# Editing a nanobody against a bacterial DUF1508 protein

The surface this nanobody covers on its target, a bacterial DUF1508 domain-containing protein, combines strands and loops, with acidic and basic side chains among less polar ones.

Target sequence: MAHKFKITAAKNGEFTAKFVYNSETMVWSENYKSKASAQNCIESIKKNAPSAAIVDLTKGEEGKGYRFEIAASKDGQTFVRFVAANNETMVRSETYKSKSSAKNCIKSVQERGPKAETVDEA

Starting nanobody: EVQLVESGGGLVQPGGSLRLSCAASGFTFSEYYMSWVRQAPGKGLEWVATIRPFRDTTDYVDSVKGRFTISRDNAKKSLYLQMNSLRAEDTAVYYCAAHDPFGDGDYLDFDYRGQGTLVTVSS

The two are predicted to dock like this:
Amino acid sequence: MAHKFKITAAKNGEFTAKFVYNSETMVWSENYKSKASAQNCIESIKKNAPSAAIVDLTKGEEGKGYRFEIAASKDGQTFVRFVAANNETMVRSETYKSKSSAKNCIKSVQERGPKAETVDEA
Amino acid sequence: EVQLVESGGGLVQPGGSLRLSCAASGFTFSEYYMSWVRQAPGKGLEWVATIRPFRDTTDYVDSVKGRFTISRDNAKKSLYLQMNSLRAEDTAVYYCAAHDPFGDGDYLDFDYRGQGTLVTVSS
Repeated sequence: MAHKFKITAAKNGEFTAKFVYNSETMVWSENYKSKASAQNCIESIKKNAPSAAIVDLTKGEEGKGYRFEIAASKDGQTFVRFVAANNETMVRSETYKSKSSAKNCIKSVQERGPKAETVDEA
Repeated sequence: EVQLVESGGGLVQPGGSLRLSCAASGFTFSEYYMSWVRQAPGKGLEWVATIRPFRDTTDYVDSVKGRFTISRDNAKKSLYLQMNSLRAEDTAVYYCAAHDPFGDGDYLDFDYRGQGTLVTVSS
């Protein structure tokens, strides 16, 4: 029904930040050693995603600072990642068959993320 | 054409030291978690240590804490394991492995693994 951020437990006892729509995970983070770090990831996305540039790496575009990147996966499909100013990837998406789906993922994060509640499921 | 090539294994007495190296190519080394995993004769794979590309966060299996140090050099695309105070139980083939940082946290579910280097700790 709604877009939410979630903090979930990983197998190794660490924590993952996720942005979900209904039952589907749209983007997810690496594992963090603390819930606080996962929460900080979520807050950084909420703050920085709405104004972030969109950089299409499949067209050879380059960018700096907080940005979304559209990238080719190994199987030739498309995925999205949100990258911090220090070039660390904060979250990535599943692969999509089209760039249109990748762009819709970006739009959802930018437009729905700031208002989404965070649910601690760990 | 991903390659992970381990070196530095050999025969060493208990209490001795070895330094393992792993040269990586064919993928963006600086984006991957890197691990050492080992397989003792007749045993399954055991995770030993992992180092992340950012923050330099390291994790170790309890049996090697304080004796082994994992490190990496992103500019040289190289992974290292300094093994001190070696014990007979450390005898194994040691593998360099690369992991997707966005996986489910299973350090034995790696994308790439090398062919290994043998470490034998024996009198």

All structures and changes in binding described here come from computation, and none from measurement. Numbering is sequential along each chain, not by an antibody scheme. The binding loops are CDR1, CDR2 and CDR3, and each mutant is built on, and compared with, the working design, the best so far.

## Thr58Ile/Phe102Asn

Following Thr58Ile/Phe102Asn, the binder is predicted to bind more weakly. Its CDR3 Phe102 normally rests against target Trp28, Ser29, Glu30, Thr89, Val91 and Arg92, while its Thr58 has no stable partner. The mutant cannot be placed reliably. A small, polar asparagine probably replaces the ring poorly, though neither edit is tested alone.

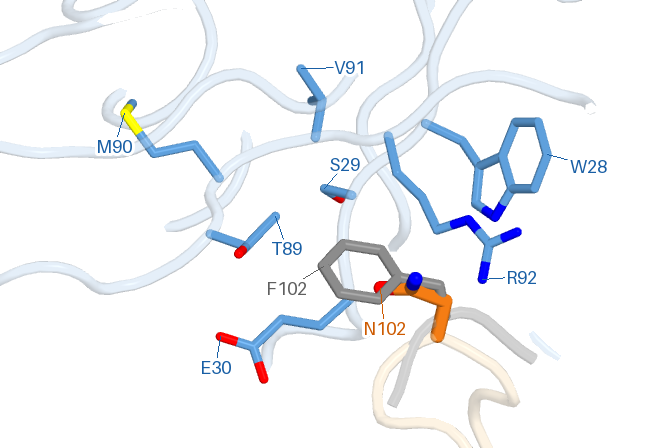
Phe102Asn is overlaid on the earlier pose, with the old side chain gray, the new one orange, and target residues including Trp28 and Val91 blue. In every panel, a dashed line is a polar contact in that particular model; a bond that most other predictions lack is treated as absent in the text.

## Phe102Lys/Tyr107Gly/Tyr112Glu

For Phe102Lys/Tyr107Gly/Tyr112Glu, the predicted consequence for complex formation is a loss. Besides Phe102, CDR3 gives up Tyr107, which grazes target Asn12 and Glu14, and Tyr112, which hydrogen-bonds to target Lys74. The new contacts are uncertain, but putting a charge in the phenylalanine's place is plausibly costly.

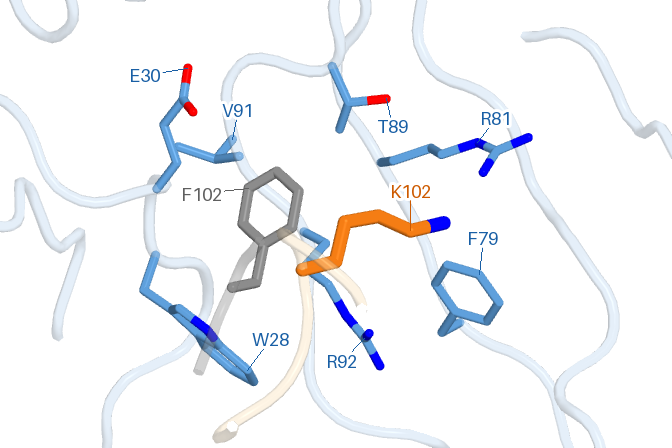
Phe102Lys is overlaid on the earlier pose, near target Trp28, Val91 and Arg92.

## Tyr33Thr

With Tyr33Thr, predictions suggest the binder may well bind less avidly. Its CDR1 Tyr33 hydrogen-bonds to Glu30 in a target loop. Threonine keeps a hydroxyl but is probably too short to reach, although no dependable model of this complex confirms it.

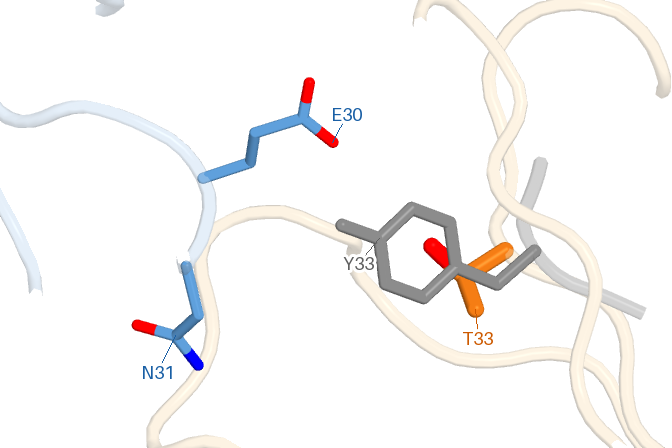
Tyr33Thr is shown beside target Glu30 and Asn31.

## Tyr32Gln/Tyr33Lys/Arg52Tyr

Following Tyr32Gln/Tyr33Lys/Arg52Tyr, computed binding is weaker. The binder's Tyr32 only brushes target Lys74, but its Tyr33 bonds to target Glu30, and its CDR2 Arg52 forms a salt bridge with target Glu14 and a hydrogen bond to the Asn31 backbone. The mutant's position is unresolved, and losing either Tyr33 or Arg52 could explain the decline.

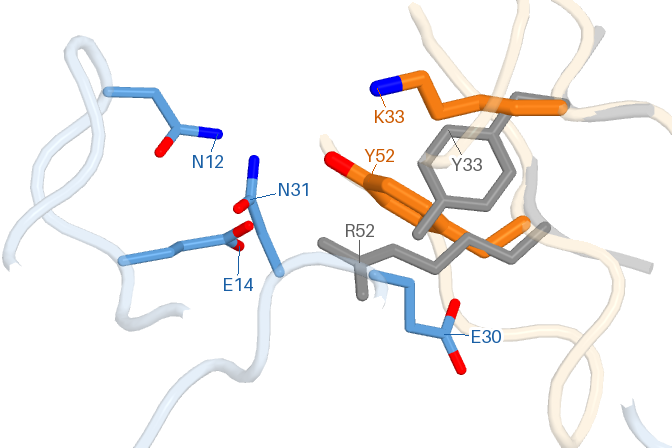
Arg52Tyr and Tyr33Lys are overlaid on the earlier pose, near target Glu14, Glu30 and Asn31.

## Tyr107Arg

Tyr107Arg makes essentially no predicted difference to complex formation. In CDR3, arginine leans on target Asn12, which tyrosine only skims. Binder Asp104 gains a backbone-to-backbone hydrogen bond with target Lys11, while binder Glu31 loses its salt bridge to target Arg81. These shifts may cancel, and the starting nanobody remains the working design.

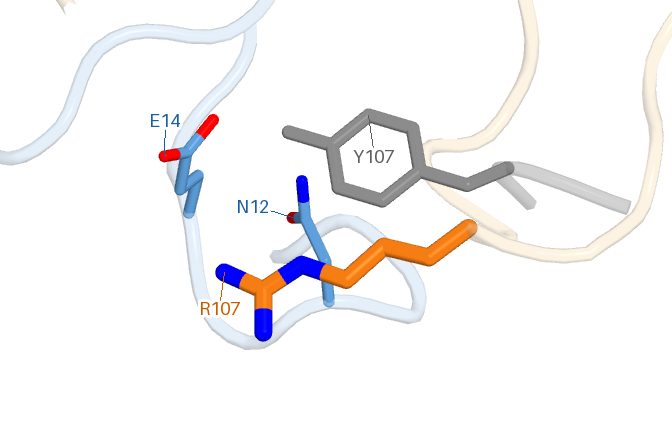
Tyr107Arg is shown beside target Asn12 and Glu14.

## Thr57Pro/Tyr112Phe

With Thr57Pro/Tyr112Phe, the binder is expected to bind less avidly. Its Thr57 lightly touches target Lys33, and phenylalanine lacks the hydroxyl that Tyr112 can offer target Lys74. Proline may also distort CDR2 by restricting its backbone, but no trustworthy arrangement emerges and the cause stays open.

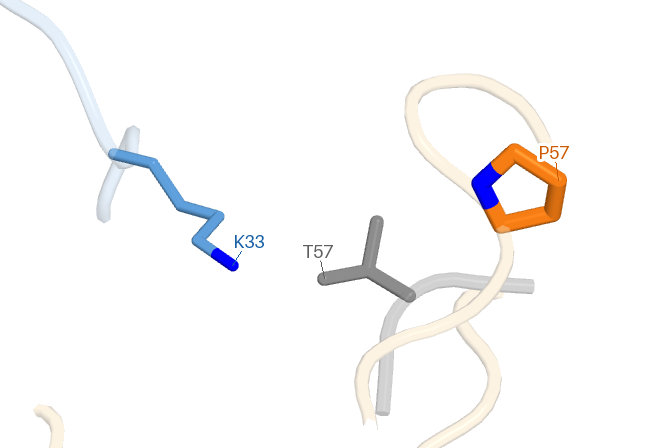
Thr57Pro is shown beside target Lys33.

## Gly103Arg

Following Gly103Arg, the binder is predicted to bind more strongly. The CDR3 glycine scarcely meets target Asn31, the arginine finds no lasting partner, and binder Asp104 loses its salt bridge to target Lys11. The contacts do not explain the gain. Gly103Arg enters the working design.

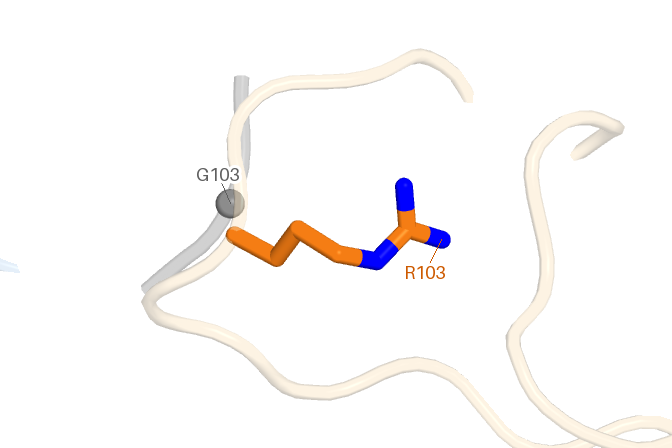
Gly103Arg is shown with no target residue close enough to draw.

## Pro53Arg/Phe54His

For Pro53Arg/Phe54His, the computed consequence for complex formation is a large gain. In CDR2, Pro53 has no steady contact, whereas Arg53 forms a salt bridge with target Glu30 and hydrogen-bonds to the target's Thr89 backbone. Binder His54 hydrogen-bonds to target Glu88, where phenylalanine simply lies against Asn87 and Glu88.

Neighbors adjust too. Binder Glu31 gains hydrogen bonds to target Thr89, and binder Phe102 a backbone hydrogen bond with target Arg92, while binder Arg55 loses its salt bridges to target Glu30 and Glu88. Hydrogen-bond donors seem to suit these acidic loops, though the credit belongs to the pair. Both edits are kept.

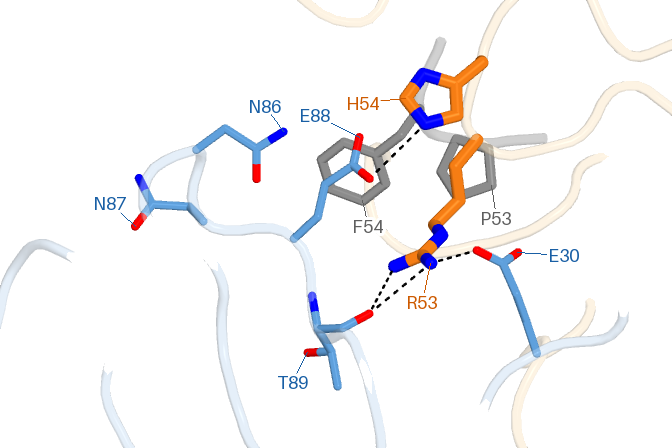
Pro53Arg and Phe54His are shown with target Glu30, Glu88 and Thr89.

## Arg52His/Phe102Met/Tyr112Gly

With Arg52His/Phe102Met/Tyr112Gly, modelling suggests the binder may well bind far less avidly. Its Tyr112 now barely reaches target Lys74, so suspicion falls on the other edits. Histidine is shorter than arginine and mostly neutral, a poor partner for target Glu14, and methionine offers no flat ring to target Met90 and Val91. The mutant's own contacts remain unknown.

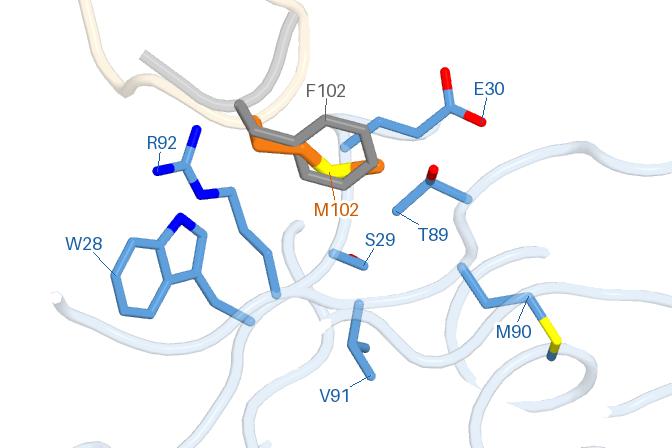
Phe102Met is shown among target Trp28, Met90, Val91 and Arg92.

## Glu31Leu/Pro101Tyr/Arg103Glu

Following Glu31Leu/Pro101Tyr/Arg103Glu, predicted binding is much weaker. Leucine cannot reproduce the hydrogen bonds from CDR1 Glu31 to target Thr89. In CDR3, Pro101 and Arg103 only graze target Glu30 and Arg92 respectively, but added bulk and reversed charge could unsettle the loop. With no reliable placement, these remain possibilities.

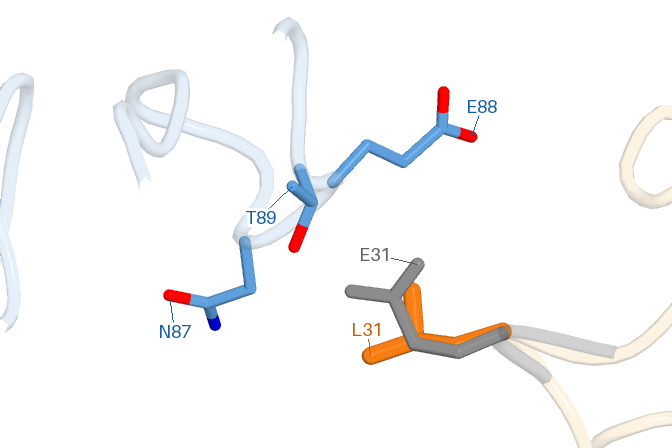
Glu31Leu is overlaid on the earlier pose, near target Asn87, Glu88 and Thr89.

## Thr57Asn/His99Leu/Asp106Asn

Thr57Asn/His99Leu/Asp106Asn brings a predicted gain in complex formation. CDR2 Thr57 merely rests against target Lys33, while asparagine, whose amide is a good acceptor, hydrogen-bonds to it. Binder positions 99 and 106 have no consistent target contact before or after, though they may help indirectly. All three edits join the working design.

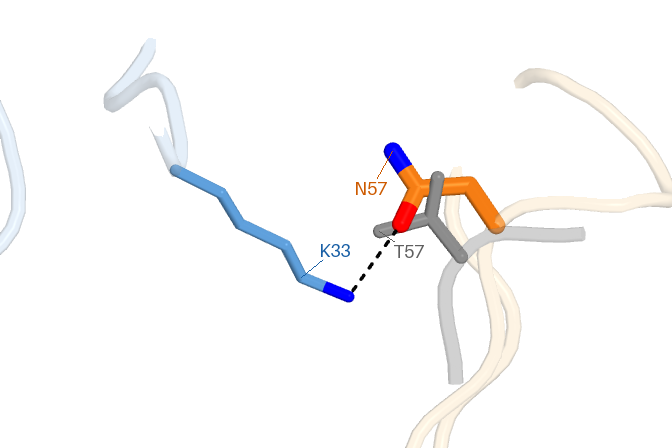
Thr57Asn is shown beside target Lys33.

## Glu31Ser/Tyr33Arg/Asp59Trp

With Glu31Ser/Tyr33Arg/Asp59Trp, the binder is expected to bind far less avidly. The edits replace its hydrogen-bond partners for target Thr89 and Glu30, and the CDR2 aspartate that forms a salt bridge with target Lys33. Arginine might seem a match for Glu30, but no convincing complex appears, perhaps because too much changes at once.

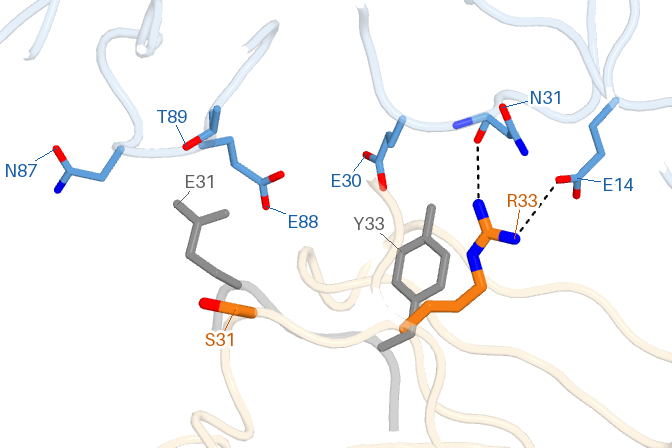
Tyr33Arg and Glu31Ser are shown with target Glu30, Glu88 and Thr89.

## Arg53Lys/Phe102Ile

Following Arg53Lys/Phe102Ile, computed binding is much weaker. Lysine keeps the charge but lacks the branched head with which binder Arg53 can span target Glu30 and the Thr89 backbone. Isoleucine is hydrophobic but lacks the ring of binder Phe102. The new geometry is uncertain, yet shape apparently matters at one or both positions.

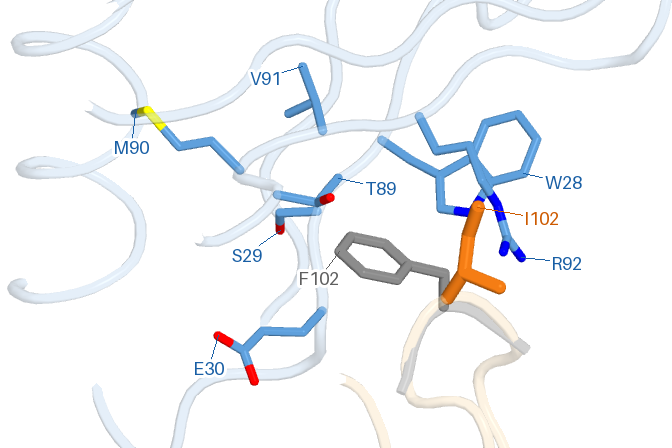
Phe102Ile is overlaid on the earlier pose, near target Trp28, Met90 and Val91.

## Asp104Gly/Tyr112Leu

For Asp104Gly/Tyr112Leu, the modelled consequence for complex formation is a gain. In CDR3, Asp104 hardly touches target Lys11 and Tyr112 hydrogen-bonds to target Lys74, while neither replacement holds a target contact. This leaves the improvement unexplained, but suggests the Lys74 bond is dispensable. Both edits are carried forward.

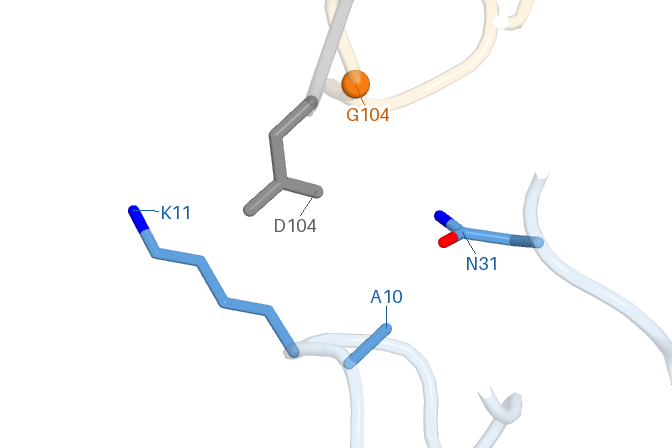
Asp104Gly is shown near target Ala10, Lys11 and Asn31.

## Glu31Arg/Thr58Ser

With Glu31Arg/Thr58Ser, predictions suggest the binder may well bind far less avidly. Its position 31 trades hydrogen bonds to target Thr89 for a positive charge near target Arg81, and its Asp100 loses the salt bridge to target Arg92. Binder position 58 only brushes target Lys33 either way, so the charge reversal is the likelier cause.

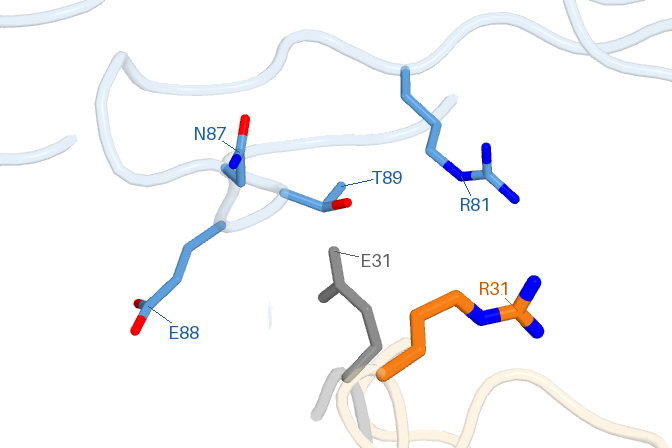
Glu31Arg is shown with target Arg81, Glu88 and Thr89.

## Arg52Phe/Thr58Leu/Asp100Glu

Following Arg52Phe/Thr58Leu/Asp100Glu, the binder is predicted to bind much more weakly. Phenylalanine cannot keep the salt bridge to target Glu14, leucine adds bulk near target Lys33, and the longer glutamate may misalign with target Arg92. The mutant's placement is too doubtful to tell these apart.

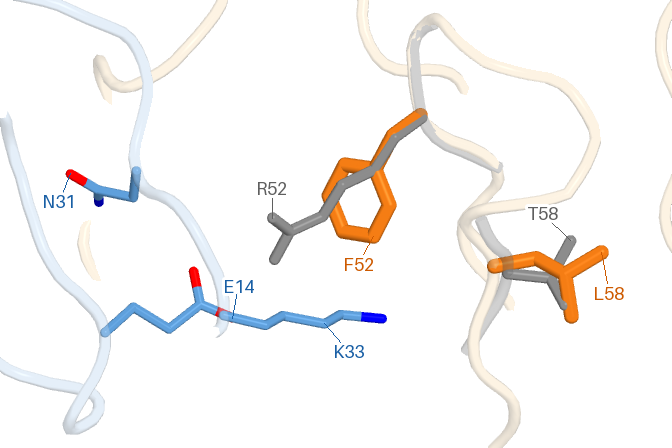
Arg52Phe and Thr58Leu are overlaid on the earlier pose, near target Glu14, Asn31 and Lys33.

## What this target wants from a binder

The best design carries Pro53Arg/Phe54His/Thr57Asn/His99Leu/Gly103Arg/Asp104Gly/Asp106Asn/Tyr112Leu. It is predicted to bind far better than the starting nanobody, with a confidently modelled interface.

Final sequence: EVQLVESGGGLVQPGGSLRLSCAASGFTFSEYYMSWVRQAPGKGLEWVATIRRHRDNTDYVDSVKGRFTISRDNAKKSLYLQMNSLRAEDTAVYYCAALDPFRGGNYLDFDLRGQGTLVTVSS

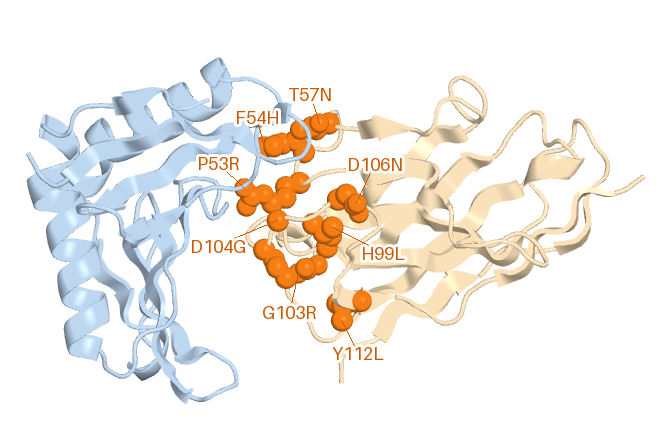
The final complex is shown with the target pale blue, the binder pale orange, and side chains that differ from the start as orange spheres.

The predictions favor a binder with phenylalanine at 102, lying against target Ser29, Glu30 and Thr89 through Arg92. Toward the target's acids, they favor arginine at 52 for Glu14, tyrosine at 33 and arginine at 53 for Glu30, and histidine at 54 for Glu88. Elsewhere they favor acceptors on the binder: glutamate at 31 for target Thr89, asparagine at 57 and aspartate at 59 for target Lys33, and aspartate at 100 for target Arg92. Arginine at binder position 103 also helps, for no evident reason.

They disfavor replacing binder Tyr33, Arg52 or Phe102, or placing positive charge near target Arg81. Only the preferences at 33 and 103 rest on single edits; the others are inferred from combined edits and modelled contacts.